# Nanobody mutations against a CRM domain-containing protein

The target was a CRM domain-containing protein from an Opitutae bacterium.

Target: MSYTLTGKDRGRLKSLAKTRPVDLKVGKKGITDNLLSEIRRLIENEPLLKLRLSPDKSLRLEQISELEGKLPVSLIAMVGKTASFLKLDP

Starting nanobody, numbered sequentially: QVQLVESGGGLVQAGGSLRLSCAASGSVSSIVVVGWYRQAPGKERELVAAINLLTGETYYADSVKGRFTISRDNAKNTVYLQMNSLKPEDTAVYYCAAKRASDFGTYWGQGTQVTVSS

Co-folded model of the target and the binder:
């Protein structure tokens, strides 16, 4: 078998990501150092992170890119204004 | 169950290159992230690089950006760490780790020694 997730495992992962309550909301100031520090603390012992991002799609995509560049996280799901990230650190 | 086997470690002079391999066997379709950690004597284990197998996105620690590259060969169920411009401070045991999709638990390899001489 290759590294391609089965449909069952993919579905389970996305369900976990979708049902998780929002952990933090990114405010009008955007991705601040204080926000990054708070996220680092939250993901110390959690495998998933769910953020409420900008209502503006273009800015929301920029926020996702910035988060992935600054934190060891990777996007696995988007629902409306929320994005769910997997912690890359094992 | 997944088994991870690292290879490619060894002794190399500063400025040199090594390629580490992490070969996976077993239920590899259950893995969502593969990462490389390293631990030098007396130091904490640190994340070096990781790849999200769902998206292909990669992550690198600041200390290795521009010098190390993580990649994968899905046909061989293998993840690689290409280490260029090696420095003595890169000396460590390097571990491959794989995160399960179902519960985010981790499989660990046994490690491979990398020693960079000045």
């Amino acid at each position: 078998m290759s590294y391609t997730l089965t449909g069952k495992d993919r579905g389970r992962l996305k369900s976990l990501a979708k049902t998780r309550p929002v952990d933090l909301k990114v405010g009008k100031k955007g991705i601040t150092d204080n926000l990054l520090s708070e996220i680092r603390r939250l993901i110390e012992n959690e495998p998933l992170l769910k953020l409420r991002l900008s209502p503006d799609k273009s800015l929301r995509l920029e926020q996702i890119s910035e988060l992935e560049g600054k934190l060891p996280v990777s996007l696995i799901a988007m629902v409306g204004k929320t994005a769910s990230f997997l912690k890359l650190d094992p | 169950q997944v088994q991870l086997v690292e290879s490619g470690g060894g002794l190399v002079q500063a400025g040199g290159s090594l390629r580490l391999s992490c070969a996976a066997s077993g239920s590899v379709s259950s893995i969502v992230v593969v990462g490389w950690y390293r631990q030098a004597p007396g130091k904490e284990r640190e994340l070096v690089a990781a790849i999200n197998l769902l998206t292909g996105e990669t992550y690198y620690a600041d200390s290795v950006k521009g010098r190390f590259t993580i990649s994968r060969d899905n046909a061989k169920n293998t993840v690689y760490l290409q280490m260029n411009s090696l420095k003595p401070e890169d000396t460590a045991v390097y571990y491959c780790a794989a995160k399960r999709a179902s519960d985010f638990g981790t499989y660990w390899g046994q490690g491979t020694q990398v020693t960079v001489s000045s």

Nothing was measured here: all structures and effects came from structure prediction.

## The three binding loops

The first mutant, V28→I in CDR1 with G105→A in CDR3, was predicted to improve binding. I28 covered the target's M1, S2 and Y3 just as valine had, and position 105 stayed free of lasting contacts. Two hydrogen bonds disappeared elsewhere, so the contacts did not explain the gain. This mutant became the template, the basis for further mutations.

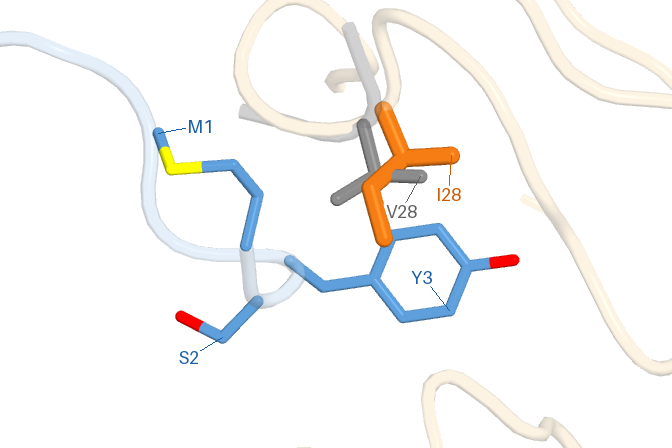
V28→I beside target M1, S2 and Y3, with the old side chain gray, the new one orange and target residues blue. Only one of the repeated predictions is pictured each time, with dashes for its possible hydrogen bonds; the text counts only contacts that most of the models share.

N52→I in CDR2 with A101→M in CDR3 was predicted to destabilize the complex severely. N52 had hydrogen-bonded to target S74, which an isoleucine side chain cannot do, and little A101 had rested against target L5. Lost polarity or added bulk could have been responsible, but no reliable pose emerged. The template was retained.

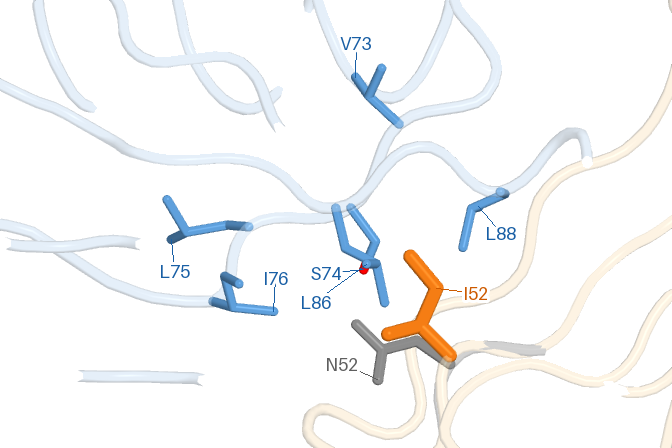
N52→I laid onto the template's pose, near target S74, L86 and L88.

I28→V with I31→F, both in CDR1, was predicted to be neutral. V28 only grazed target M1, while F31 kept isoleucine's contact with target Y3 and added a backbone hydrogen bond to target S2. These changes may have offset each other, and neither was kept.

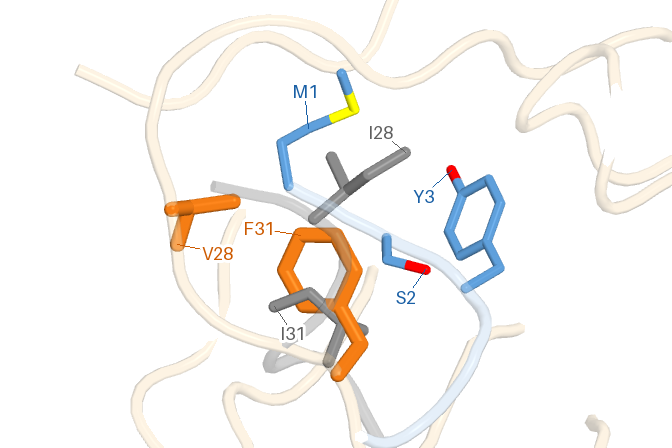
I31→F and I28→V beside target M1, S2 and Y3.

The calculation strongly disfavored V33→Y in CDR1 with S102→E in CDR3. Valine had touched target L86 and L88, whereas tyrosine retained only L88. E102 preserved serine's backbone hydrogen bond to target R12, making a poorly fitting aromatic ring the likelier problem.

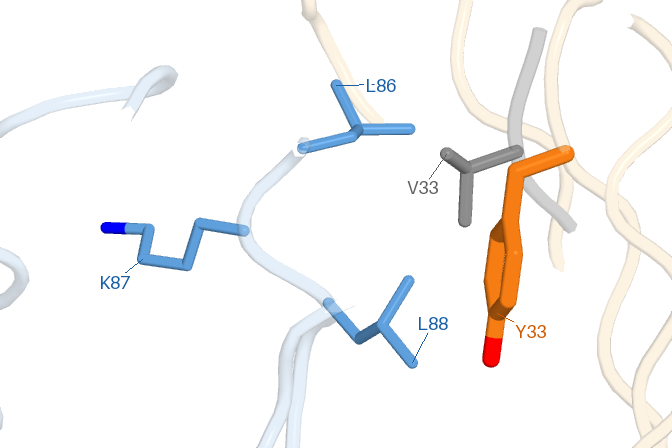
V33→Y near target L86, K87 and L88.

L53→D in CDR2 with F104→N in CDR3 was predicted to impair binding greatly. L53 had lain against target Y3, and F104 against the target's L13, L16, P47, L48 and L86. Polar replacements suit such nonpolar surroundings poorly, which may explain why no dependable pose was found.

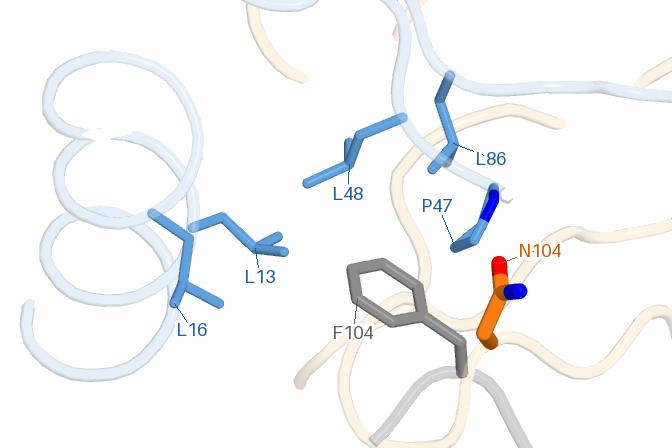
F104→N with target L13, L16, P47, L48 and L86.

V32→W in CDR1 with S102→D was predicted to be highly deleterious. V32 had nestled among target L5, L13 and L86, where tryptophan may have been too large, and S102 had bonded to target R12 through its backbone. The mutant's pose was too uncertain to interpret.

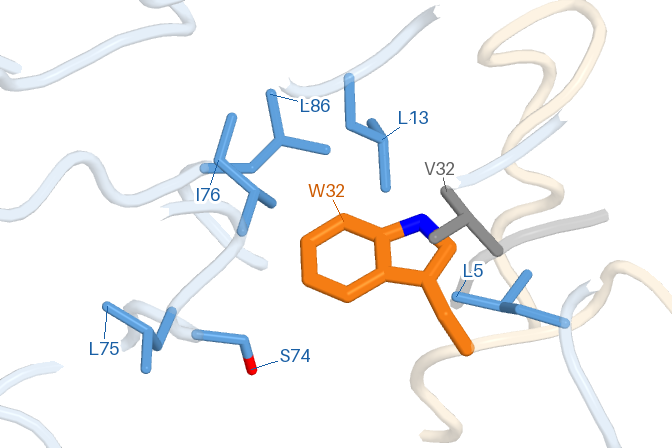
V32→W among target L5, L13, I76 and L86.

## CDR2 and the neighboring CDR1

Pairing I28→V with E57→N in CDR2 was predicted to leave binding about unchanged. E57 had hydrogen-bonded to target S74 but sat near the like-charged target E68. Uncharged N57 instead bonded to E68 and touched target S65. Meanwhile V28 largely withdrew from the target's N-terminus and other CDR1 contacts faded, perhaps cancelling any benefit. The template stood.

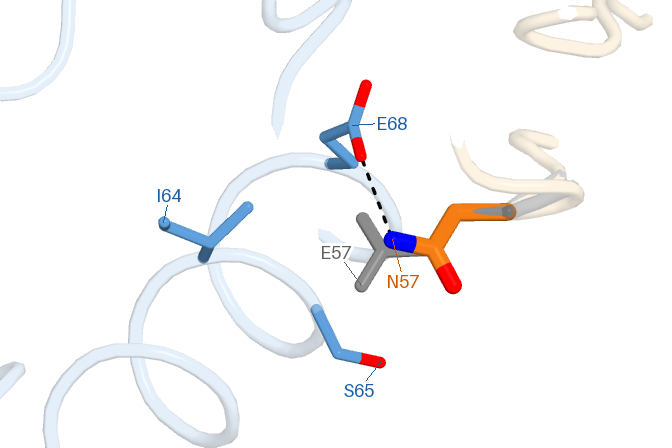
E57→N near target I64, S65 and E68, with the old binder laid onto the new pose.

S29→D with V34→M, both in CDR1, was predicted to diminish binding sharply. S29 had brushed the target's N-terminal stretch, including D9, and D29 made a backbone hydrogen bond to target Y3. However, M34 lost valine's contact with Y3. Position 34 usually points into a nanobody's core, so a longer side chain may have disturbed the loop.

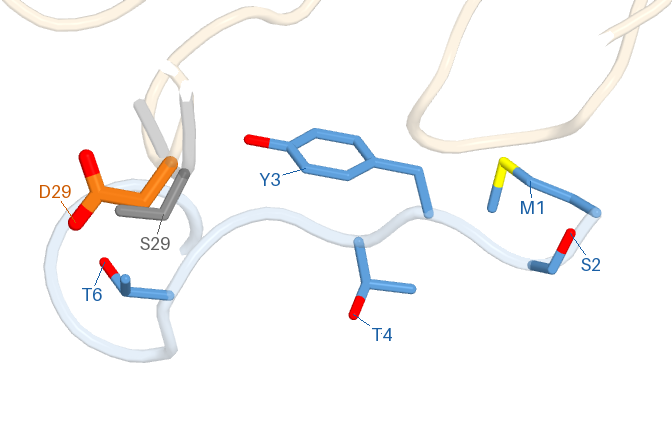
S29→D beside target M1, S2, Y3, T4 and T6.

L54→M with E57→N, both in CDR2, was predicted to stabilize the complex. Flexible M54 kept leucine's contact with target I76 and traded target R10 for nonpolar L5. N57 replaced a likely repulsion with hydrogen bonds to target S65 and E68, and the nanobody's N52 also bonded to E68. Since E57→N had brought no gain alongside I28→V, its partners probably mattered. Both mutations entered the template.

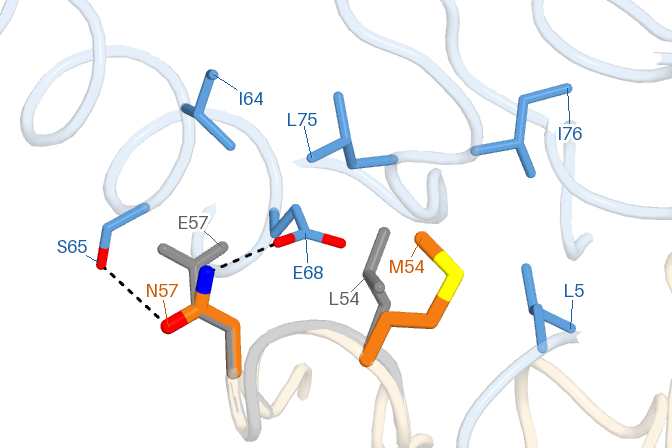
L54→M and E57→N with target L5, I76, S65 and E68, the old binder laid onto the new pose.

M54→W with D103→E in CDR3 was disfavored by the calculation. Tryptophan added the target's R10, L13 and K14 to methionine's contacts, while position 103 still only skimmed target R12. But the pose shifted, and the nanobody's N52 lost its bond to target E68. The larger ring may have gained its contacts at the expense of the overall fit.

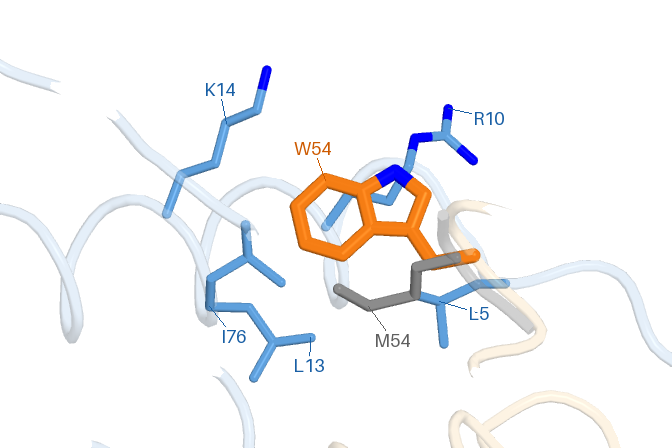
M54→W with target L5, R10, L13, K14 and I76, the old binder laid onto the new pose.

S30→F in CDR1 with Y59→R in CDR2 was predicted to impair binding. F30 exchanged serine's hydrogen bond to target D9 for contact with target R12 and L13. Y59 had covered target K70, L71 and P72, whereas arginine bonded to the backbone of target E68 and L71 and touched L88. The nanobody shifted, apparently into a poorer fit.

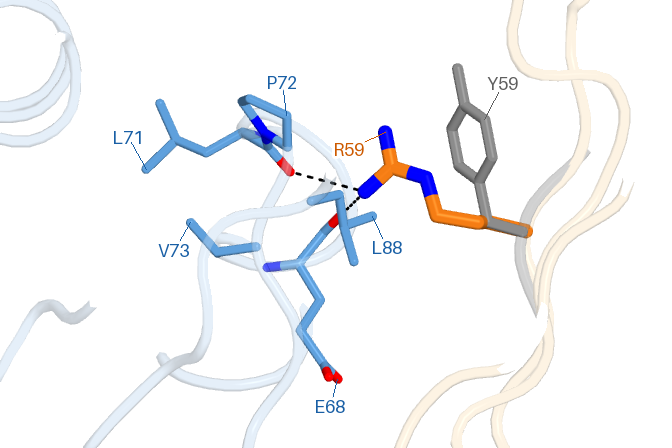
Y59→R near target E68, L71, P72 and L88, with the old binder laid onto the new pose.

The calculation neither favored nor disfavored N52→Q with K99→T in CDR3. N52 had bonded to target E68 and the backbone of target L75, while Q52, in a shifted pose, bonded to target S74. T99 gave up lysine's contacts with target L86 and L88, but Q52 reached both, possibly compensating. The template was unchanged.

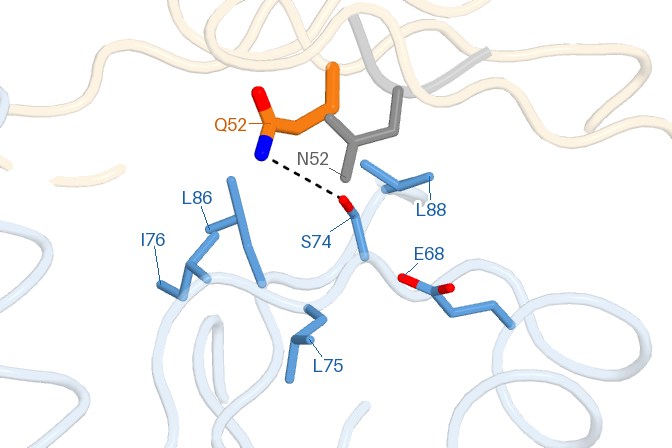
N52→Q among target E68, S74, L75, L86 and L88.

## Around target Y3, R12 and I76

L53→I with S102→D was predicted to be neutral and was not adopted. I53 stayed against target Y3 but released M1, and D102 lost the backbone bond to target R12. With aspartate tolerated here, V32→W looked the likelier cause of the earlier loss involving S102→D.

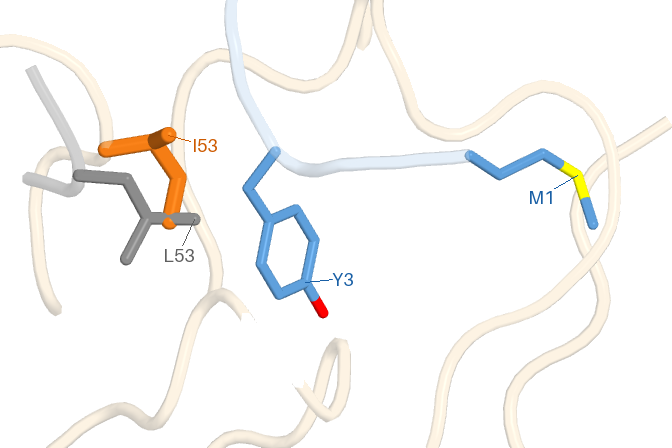
L53→I beside target M1 and Y3.

V32→I with S102→A was predicted to boost binding. One carbon larger than valine, I32 touched target I76 in place of L5. A102 kept the backbone bond to target R12, which needs no hydroxyl, and the nanobody's A101 gained contact with target D9. Snugger packing was a plausible reason, though neither mutation was tested alone. Both joined the template.

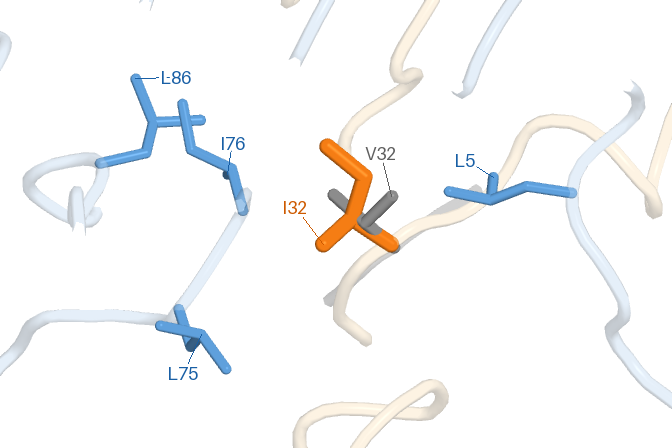
V32→I among target L5, L75, I76 and L86.

No appreciable change in binding was predicted for I28→T with A102→E, so the template remained. Position 28 was by now peripheral, merely grazing target Y3 before and S2 after. E102 retained the backbone bond to target R12 without forming a salt bridge, suggesting that its charge added little.

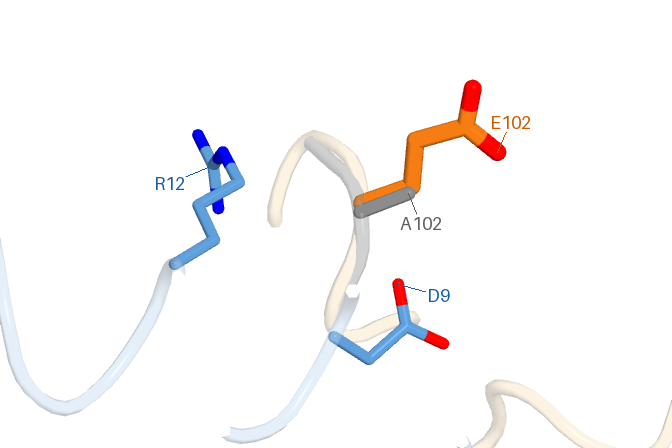
A102→E near target D9 and R12.

N52→Y with T58→E in CDR2 was predicted to destabilize the complex greatly. Tyrosine bonded to the backbone of target P72 and V73 but abandoned asparagine's bonds to target E68 and L75. The nanobody's T55 also lost its bond to E68. E58 made no lasting contact, though threonine had grazed E68, so repulsion may have compounded the disrupted hydrogen bonding.

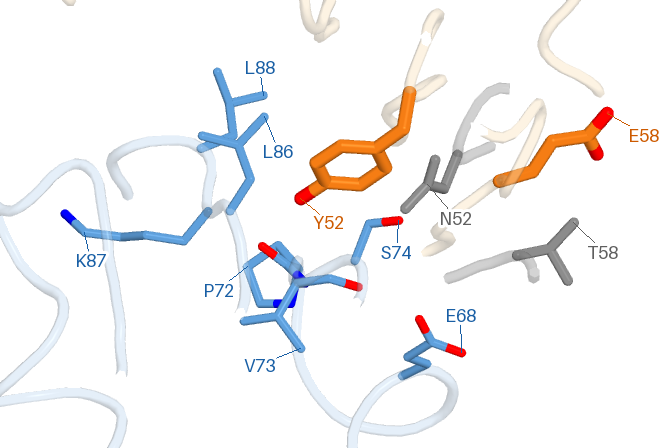
N52→Y and T58→E near target E68, P72, V73 and S74.

S30→K with M54→F was predicted to be strongly deleterious. K30 turned a slight contact with target D9 into a salt bridge, but F54 left methionine's site at target L5 and I76 for Y3. As with tryptophan, a rigid ring seemed ill suited here, although lysine could have shared the blame.

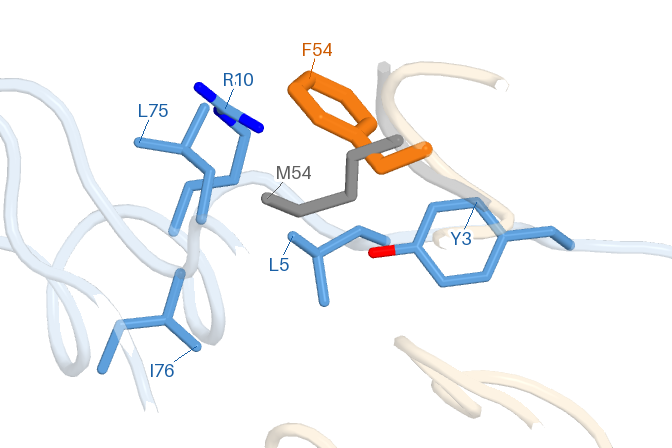
M54→F with target Y3, L5, R10 and I76.

## The overall interface

The best design carried V28→I, V32→I, L54→M, E57→N, S102→A and G105→A. The calculation favored it strongly over the start, with a confidently modelled interface.

Final nanobody: QVQLVESGGGLVQAGGSLRLSCAASGSISSIIVVGWYRQAPGKERELVAAINLMTGNTYYADSVKGRFTISRDNAKNTVYLQMNSLKPEDTAVYYCAAKRAADFATYWGQGTQVTVSS

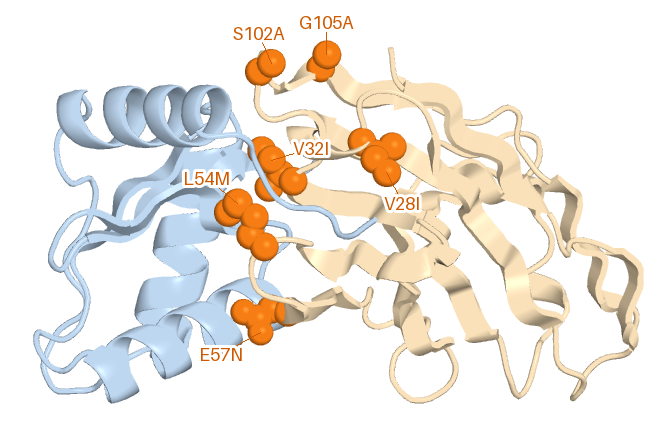
The final complex, with the target pale blue, the nanobody pale orange and mutated side chains as orange spheres.

The predictions favored moderately sized aliphatic side chains on the target's nonpolar face: nanobody I32 and M54 against target I76, V33 against L88, and L53 against Y3. Aromatic rings were best retained at F104, on target L13, L16 and L86, and at Y59, on target K70, L71 and P72.

Around target E68, they favored uncharged hydrogen-bonding side chains, namely nanobody N52, T55 and N57. Target D89 paired with the nanobody's Y37, K99 and T106, although replacing K99 was tolerated alongside N52→Q. Position 102 met target R12 through its backbone, so alanine sufficed.

The calculations argued against aromatics at nanobody positions 32, 33, 52 and 54, and against making 53 and 104 polar together. Because the mutations came in pairs, these preferences remained inferences. An added contact, even a salt bridge, did not ensure better predicted binding when existing packing or hydrogen bonds were lost.